# Mutating a nanobody against peptide deformylase

The target, bacterial peptide deformylase: MYLIHRPSERYPQAPEMDPTLMINPSFEPLSETQEKDWEGCLSIPGIRAKVPRYTQIKVSYTDTLGKLVEQTLDGFVARVFQHEYDHLDGLVYLDRVENNRDIISEQEFAKE

The starting nanobody, numbered sequentially rather than by an antibody scheme: EVQLVESGGGLVQAGGSLRLSCVASGITLRNQILAWYRQPPGNERDWVATIFREFPGYADSVKGRFTVSRDNAKNTLYLQMNSLEPEDTATYYCWDLNNDIWGQGTLVTVSS

Computed backbone of the complex, before any changes:
């Protein structure tokens, strides 16, 4: 079972997101288009990185009523889903960084 | 069989320096996300520094005084601690996030 919600502490400018409980989630990209944007993780303090993610995905899951749900996610919500989905496979966002110059300290990030 | 072993702790006067070492066996540290934490007497474990590849991050309380580094040839994580203060007194632990393995800790005592 997996809860997806707004990660407000790490992303104070993030749009509002409704919490959603997902049982046995999966996804597939709806296009090959990826964008890099900043991510961080509470378990990895002091570092942030730009991470490529698919911009549009189709998510499939079972809801708390036992019904199968398919849903298209895009933009920030798609990014949050993919970030959190990686945790189910033991991966963190730093595993997906393409280039060392995409990594910065939290101190450098906060100067924005 | 997989172990992290800290060393280099001891008693030092305020203003002094120490270098802590964390030697790994059974794993290679090269691509790991590594951190130093410390636990002051009677308190919770606090984050000190993180390193991934060449990119360190530091807690505000240690910035400019502590330097985290890694020697891949020696499979060793280091923490150089300068300008030590009594509030730096703690047991220092190294952590490999990828394997979720902690060392046994090394005690640092800073006297005034």
């Amino acid at each position: 079972m997996y809860l997806i919600h707004r990660p407000s502490e790490r992303y104070p400018q993030a749009p509002e997101m409704d919490p959603t409980l997902m049982i046995n989630p999966s996804f597939e990209p709806l296009s090959e288009t990826q964008e890099k944007d900043w991510e961080g993780c509470l378990s990895i303090p002091g570092i942030r990185a730009k991470v490529p993610r698919y911009t549009q995905i189709k998510v499939s899951y079972t809801d708390t009523l036992g019904k199968l749900v398919e849903q298209t996610l895009d933009g920030f919500v798609a990014r949050v889903f993919q970030h959190e989905y990686d945790h189910l496979d033991g991966l963190v966002y730093l595993d997906r960084v393409e280039n060392n110059r995409d990594i910065i300290s939290e101190q450098e990030f906060a100067k924005e | 069989e997989v172990q992290l072993v800290e060393s280099g702790g001891g008693l030092v006067q305020a203003g002094g320096s120490l270098r802590l070492s964390c030697v790994a066996s059974g794993i290679t540290l090269r691509n790991q996300i590594l951190a130093w934490y410390r636990q002051p007497p009677g308190n919770e474990r606090d984050w000190v520094a993180t390193i991934f590849r060449e990119f360190p991050g530091y807690a505000d309380s240690v910035k400019g005084r502590f330097t985290v580094s890694r020697d891949n040839a020696k499979n060793t994580l280091y923490l150089q601690m300068n300008s030590l203060e009594p509030e730096d007194t703690a047991t220092y632990y190294c952590w490999d996030l990828n394997n979720d393995i902690w060392g046994q800790g090394t005690l640092v005592t800073v006297s005034s």

All structures and binding changes described here were predicted by computation, and none was measured.

1. Taken on its own, Arg53Trp in CDR2 appeared to disfavor predicted binding. The mutation replaced a flexible, charged side chain with a bulky aromatic one. Neither the starting nanobody nor the mutant could be placed reliably on the target, so there were no contacts to explain the difference. The starting sequence remained the parent.

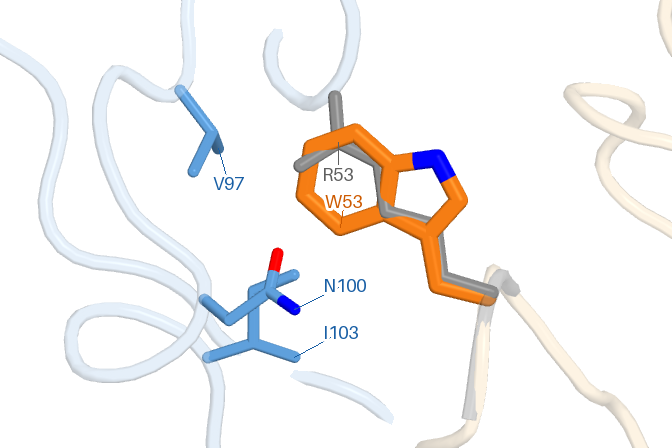
Arg53Trp with target Val97, Asn100 and Ile103, showing the old side chain in gray, the new one in orange and the target's residues in blue. Here and below, any dashes link polar atoms that lie close in one sampled model; the text goes by what most predictions agree on, which may be fewer bonds.

2. As far as binding the target went, Asn98Arg in CDR3 was predicted to be beneficial. Where the parent had no well-defined binding mode, the mutant settled into one, with Arg98 forming a salt bridge to target Asp95. Arginine brought both greater reach and a positive charge, and pairing with the carboxylate probably helped to fix the nanobody's orientation. This mutant became the parent.

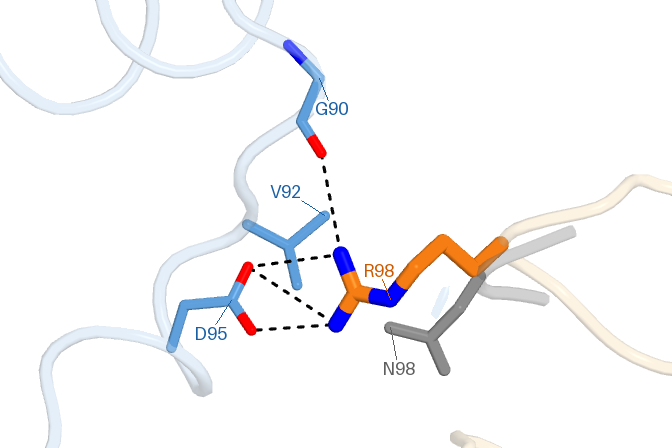
Asn98Arg with target Gly90, Val92 and Asp95.

3. With Arg98Tyr, the modelled hold of the binder on the target was essentially unchanged. The salt bridge was gone, but the tyrosine hydrogen-bonded to the same target Asp95 and lay against both that residue and target Val92. A neutral hydrogen bond with some added packing could apparently stand in for the charge pair. With nothing gained, the parent kept Arg98.

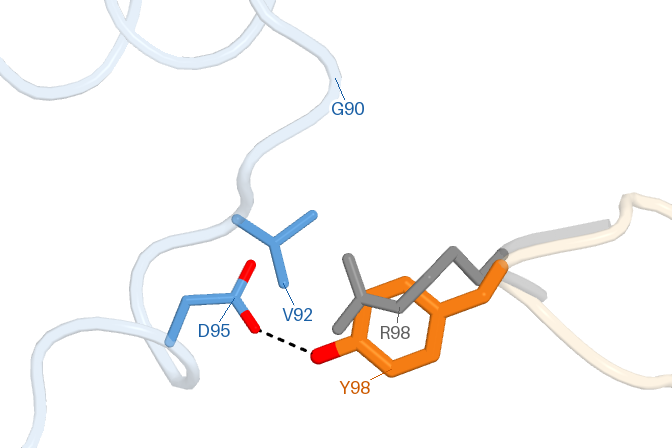
Arg98Tyr with target Gly90, Val92 and Asp95.

4. The next mutant carried Phe55Val in CDR2. Predicted binding was greatly enhanced by it. The phenylalanine had rested on target Asn100 and Ile103, whereas the valine sat among target Ile47, Ile103 and Ile104. A compact, branched side chain seemed to fit this aliphatic patch much better than a large ring, enough to outweigh the loss of a hydrogen bond from binder Glu54 to target Asn100. Val55 was carried forward alongside Arg98.

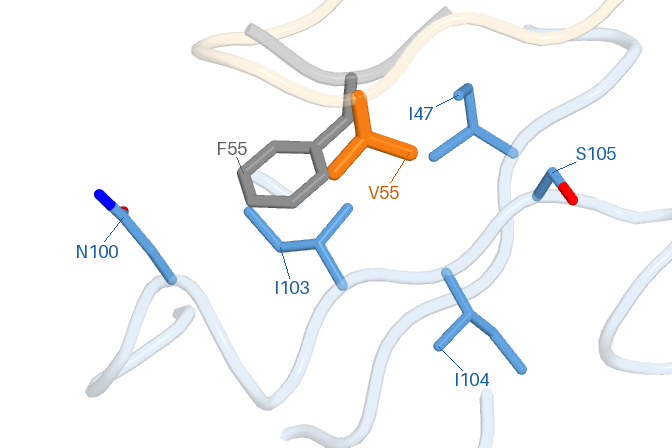
Phe55Val with target Ile47, Asn100, Ile103, Ile104 and Ser105.

5. Versus the parent, the CDR2 double mutant Thr50Tyr and Phe52Val was predicted to be much the weaker binder. In the parent, Thr50 hydrogen-bonded to the backbone of target Pro45 and touched target Ile47, while Phe52 covered target Leu94 and Ile103. The mutant no longer docked convincingly. The tyrosine may have crowded a site suited to a small hydroxyl side chain, or the valine may have left hydrophobic surface uncovered, but the two effects could not be separated. Neither mutation was kept.

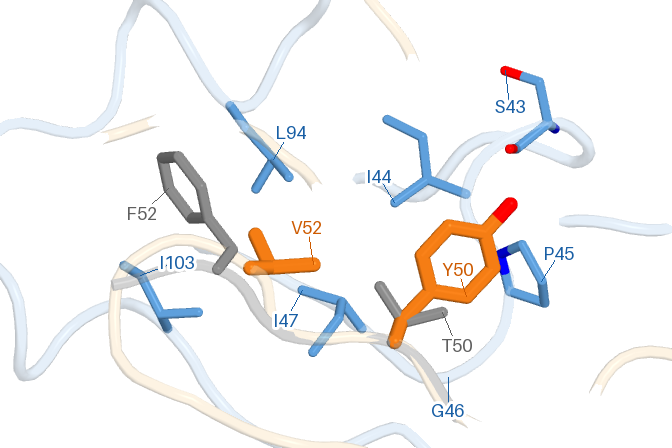
Thr50Tyr and Phe52Val, superimposed on the parent's pose, with target Ser43 through Ile47, Leu94 and Ile103.

6. For the Gly57Trp mutant, computed affinity fell relative to the parent. This CDR2 glycine had only grazed target Gly46 and Ile47. The tryptophan lay against target Ile44, Gly46 and Ile47 and hydrogen-bonded to the backbone of target Pro45, and binder Val55 picked up target Asn100. In exchange, binder Thr50 lost its own bond to that backbone and its contact with target Ile47, and binder Ile33 came away from target Ile44. The large ring seemed to displace better interactions than it made, and Gly57 stayed.

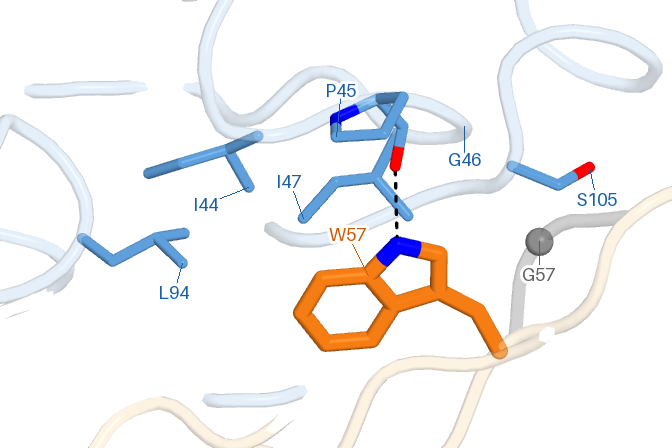
Gly57Trp with target Ile44 through Ile47, Leu94 and Ser105.

7. By itself, Phe52Leu appeared to disfavor modelled binding strongly. The parent's ring had lain across target Leu94 and Ile103, and with leucine in its place the nanobody had no dependable position on the target. Since leucine is also hydrophobic, the likely requirement was the broad, flat face or longer reach of an aromatic ring. Phe52 was retained.

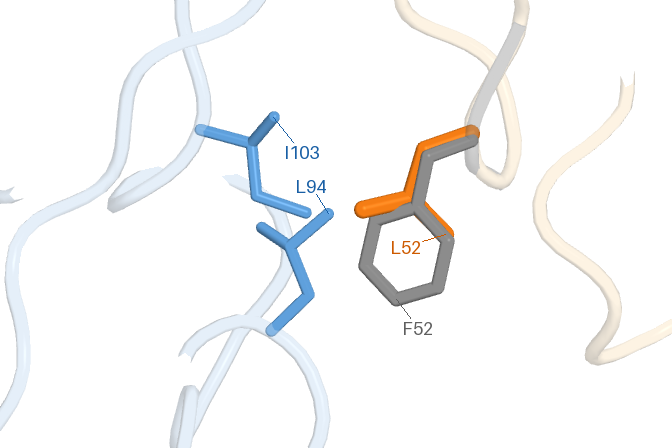
Phe52Leu with target Leu94 and Ile103.

8. Where binding to the target was concerned, Val55Leu was predicted to be highly detrimental. Leucine met the same target residues as valine, Ile47, Ile103 and Ile104, so the contacts alone did not explain the drop. Taken with the earlier preference for valine over phenylalanine, it suggested a snug site that suited a short side chain branching close to the backbone. The parent kept Val55.

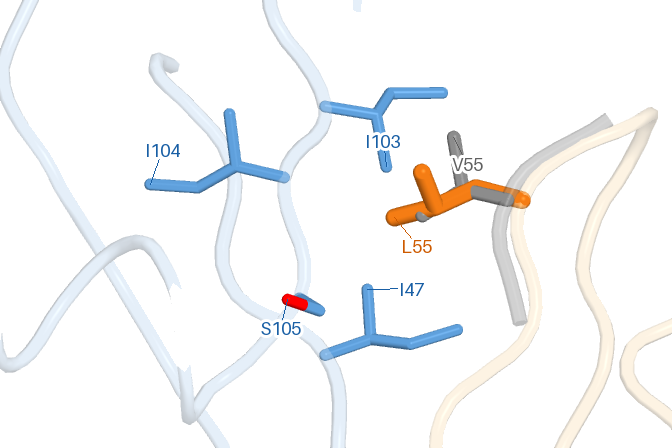
Val55Leu with target Ile47, Ile103, Ile104 and Ser105.

9. With Arg98Ile, the binder's computed grip on the target loosened sharply. The salt bridge to target Asp95 disappeared, and the isoleucine found no lasting contact of its own. A hydrogen bond from the binder's framework Lys63 to target Gln107 was lost too. Unlike arginine or tyrosine, isoleucine has no side-chain donor to offer a carboxylate, which was the most plausible cause. The mutation was dropped.

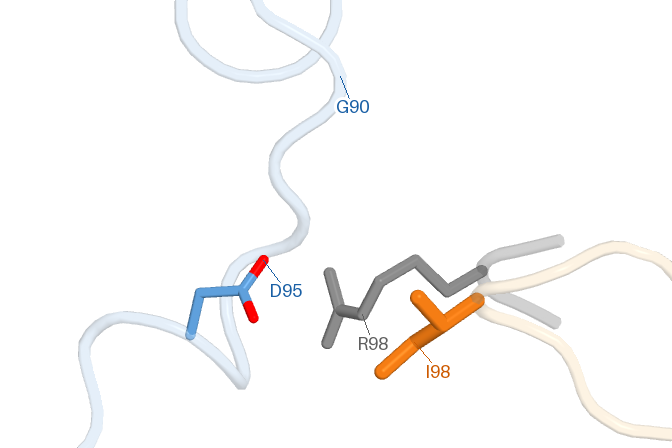
Arg98Ile with target Gly90 and Asp95.

10. Here the mutation was Pro56Leu in CDR2. Predicted binding was largely unaffected by it. The proline had only brushed target Ile47 and Ser105, and the leucine made just a glancing contact with the latter. Binder Val55 gained a contact with target Ser105, while binder Lys63 lost its hydrogen bond to target Gln107. Position 56 behaved like a rim residue where proline's rigidity was dispensable, and the parent was left as it was.

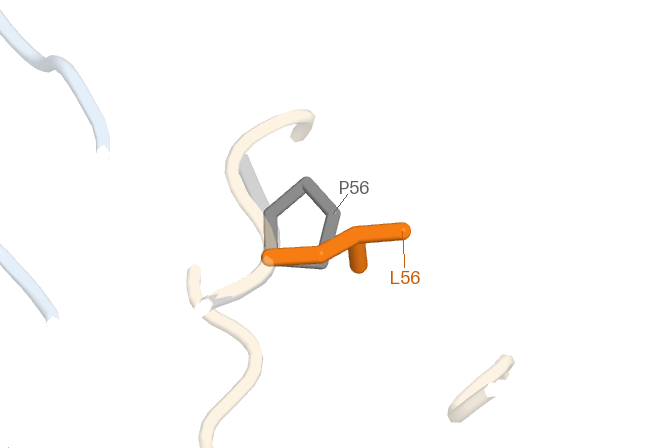
Pro56Leu, with no target residue near enough to be drawn.

11. Compared with the parent, the Arg98His mutant was expected to be about an equally good binder. Histidine replaced the salt bridge with a hydrogen bond to target Asp95, much as tyrosine had. The bond between binder Lys63 and target Gln107 was again lost without evident cost, which pointed to the missing aspartate contact as the trouble with isoleucine. The original asparagine can also donate a hydrogen bond, but may have been too short to do so here. Arg98 stayed.

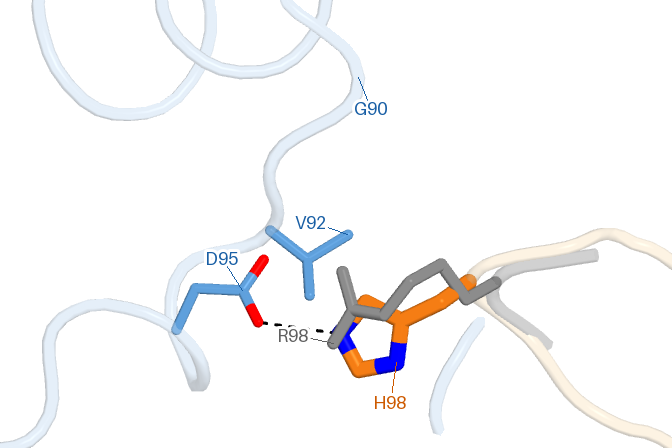
Arg98His with target Gly90, Val92 and Asp95.

12. For the mutant combining Phe52Gly and Val55Pro, predicted affinity fell far below the parent's. Between them, the original side chains had covered target Ile47, Leu94, Ile103 and Ile104, and without them no trustworthy complex emerged. Glycine removed the ring altogether, while proline may have distorted the CDR2 backbone. Both positions had already proved sensitive, so the loss could not be assigned to either, and the pair was discarded.

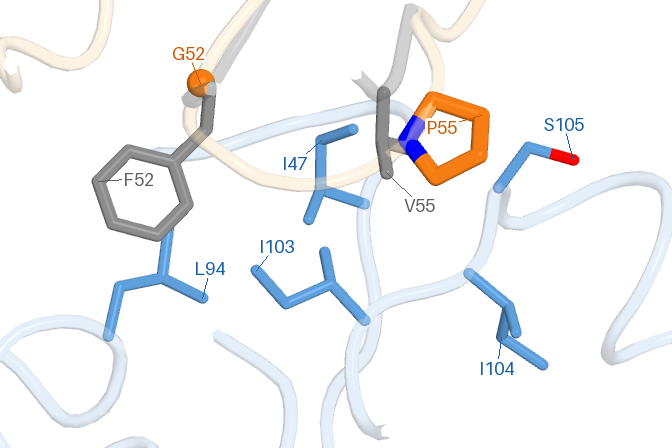
Phe52Gly and Val55Pro, superimposed on the parent's pose, with target Ile47, Leu94, Ile103, Ile104 and Ser105.

13. Taken alone, Leu97Met in CDR3 appeared to be neutral for predicted binding. Leucine had rested on target Ile44, and the longer methionine kept that contact while extending to target Val92. The extra reach brought no clear benefit, perhaps because ordering a flexible side chain cost about as much as the packing returned. The parent was unchanged.

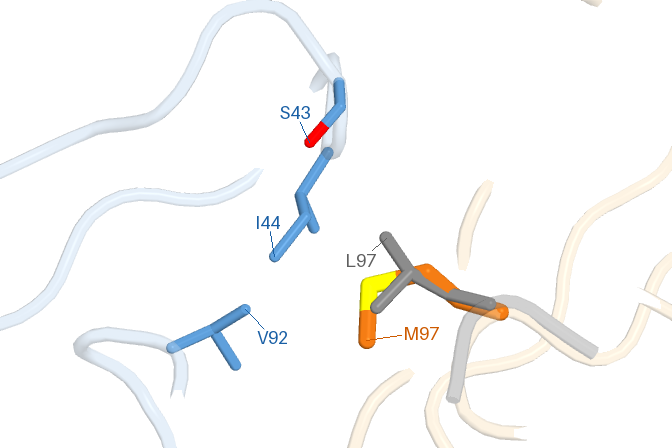
Leu97Met with target Ser43, Ile44 and Val92.

14. In terms of binding the target, Pro56Ala together with Leu97Phe was predicted to be beneficial. Ala56, like the proline, only skimmed target Ile47 and Ser105, although neighboring binder Val55 now pressed against that serine. Phe97 spread over target Ser43, Ile44 and Val92, where leucine had reached only the isoleucine. The broader, more rigid aromatic surface was an attractive explanation, but neither mutation was tried alone, so the gain belonged to the pair. Both passed into the new parent.

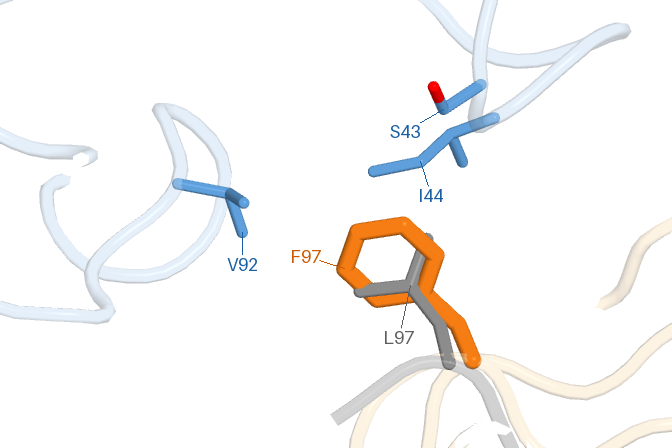
Leu97Phe with target Ser43, Ile44 and Val92.

15. With Asp100Asn in the binder's CDR3, the modelled hold on the target stayed about the same. Neither the aspartate nor the asparagine made a persistent contact with the target. The mutation removed a negative charge while preserving shape, so that charge seemed to matter little to the interface. The parent kept Asp100.

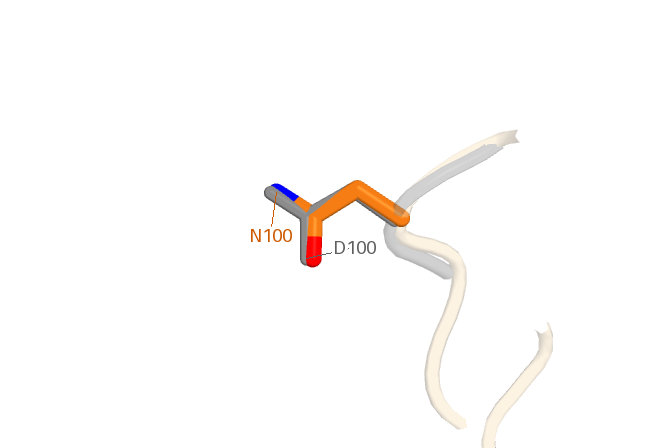
Binder mutation Asp100Asn, with no target residue close enough to show.

16. The following mutant carried Gln32Arg in CDR1. Computed binding was essentially unaffected by it. Neither side chain engaged the target steadily, so the added charge had no partner there. Binder Phe97 lost its contact with target Ser43, suggesting that this edge of the ring's footprint contributed little. The mutation was not taken forward.

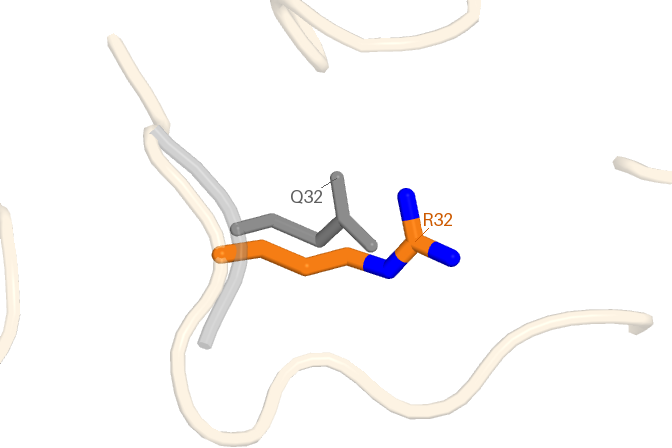
Gln32Arg, with no target residue near enough to be drawn.

17. Set against the parent, the Asn99Leu mutant was predicted to bind about equally well. Although it directly followed Phe97 and Arg98 in CDR3, binder residue 99 made no sustained target contact as either asparagine or leucine. Extra hydrophobicity presumably earned nothing without a target surface to bury it against. Asn99 remained.

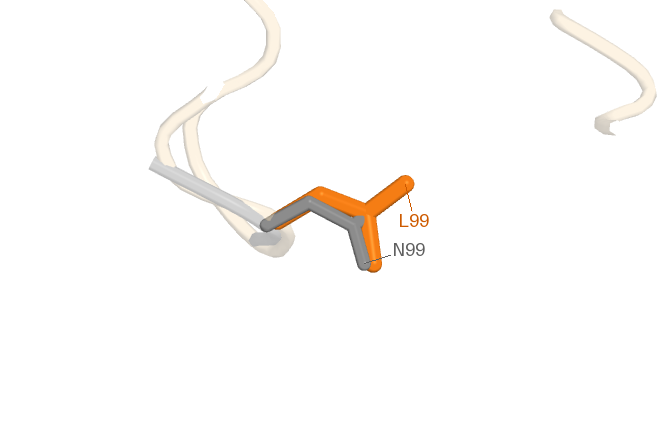
Asn99Leu, with no target residue close enough to show.

18. For the Phe52Tyr mutant, predicted affinity stayed level with the parent's. The tyrosine ring covered target Leu94 and Ile103 just as phenylalanine had, and its hydroxyl was accommodated without forming a new bond to the target. Beside the large loss with leucine, this supported the idea that the site depended on aromatic shape. Phe52 was kept.

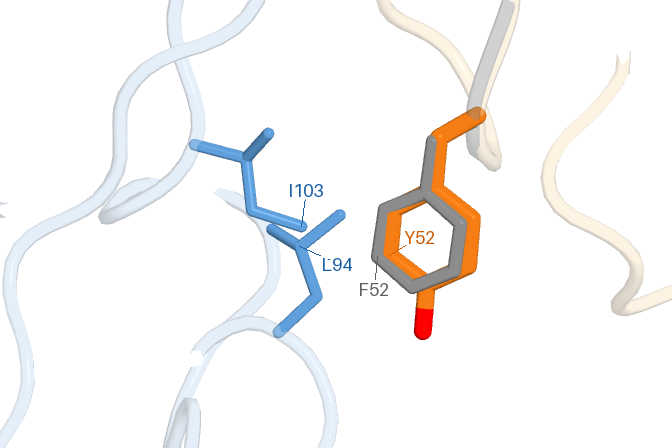
Phe52Tyr with target Leu94 and Ile103.

19. Taken as a pair, Gln32Arg and Asp100Asn appeared to be neutral for modelled binding. As in the single mutants, neither binder position held a stable contact with the target before or after the change. Making the nanobody more positive at these sites seemed to offer no advantage even in combination, and the parent stood.

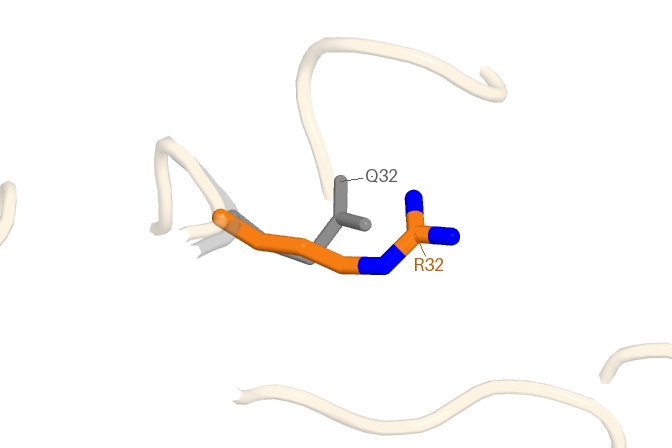
Gln32Arg in the double mutant, with no target residue near enough to be drawn.

The best design overall was therefore mutant 14, which differed from the start by Phe55Val, Pro56Ala, Leu97Phe and Asn98Arg. It was predicted to bind far better than the starting nanobody, and its interface was modelled with confidence.

Its sequence: EVQLVESGGGLVQAGGSLRLSCVASGITLRNQILAWYRQPPGNERDWVATIFREVAGYADSVKGRFTVSRDNAKNTLYLQMNSLEPEDTATYYCWDFRNDIWGQGTLVTVSS

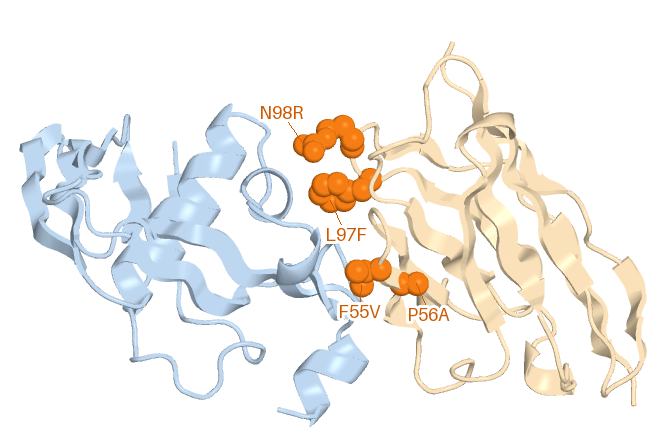
The whole final complex, with the target in pale blue, the binder in pale orange and the side chains that differ from the start as orange spheres.

What the predictions favored against this target was closely fitted hydrophobic packing from CDR2 and CDR3, together with a polar anchor. Binder position 52 called for an aromatic ring, phenylalanine or tyrosine, over target Leu94 and Ile103. Position 55 did best with a compact valine against target Ile47, Ile103 and Ile104. Position 98 needed a side chain able to reach and bond to target Asp95. Arginine did so, and in the final design also hydrogen-bonded to the backbone of target Gly90, but tyrosine and histidine served about as well when tried. Phenylalanine at binder position 97, over target Ile44 and Val92, was favored in combination with alanine at 56.

Around that core, binder Thr50 bonded to the backbone of target Pro45, binder Ile33 lay against target Ile44 and Leu94, and the binder's framework Trp47 covered target Pro45 and Gly46. Binder Arg53 hydrogen-bonded to target Asn100, and binder Lys63 rested on target Gln107. The predictions argued against losing the ring at binder position 52, enlarging 55, placing a purely aliphatic residue at 98, or introducing tryptophan at 53 or 57. They were indifferent to the changes tried at 32, 99 and 100, and rewarded fit at the main contact positions over added bulk or overall charge.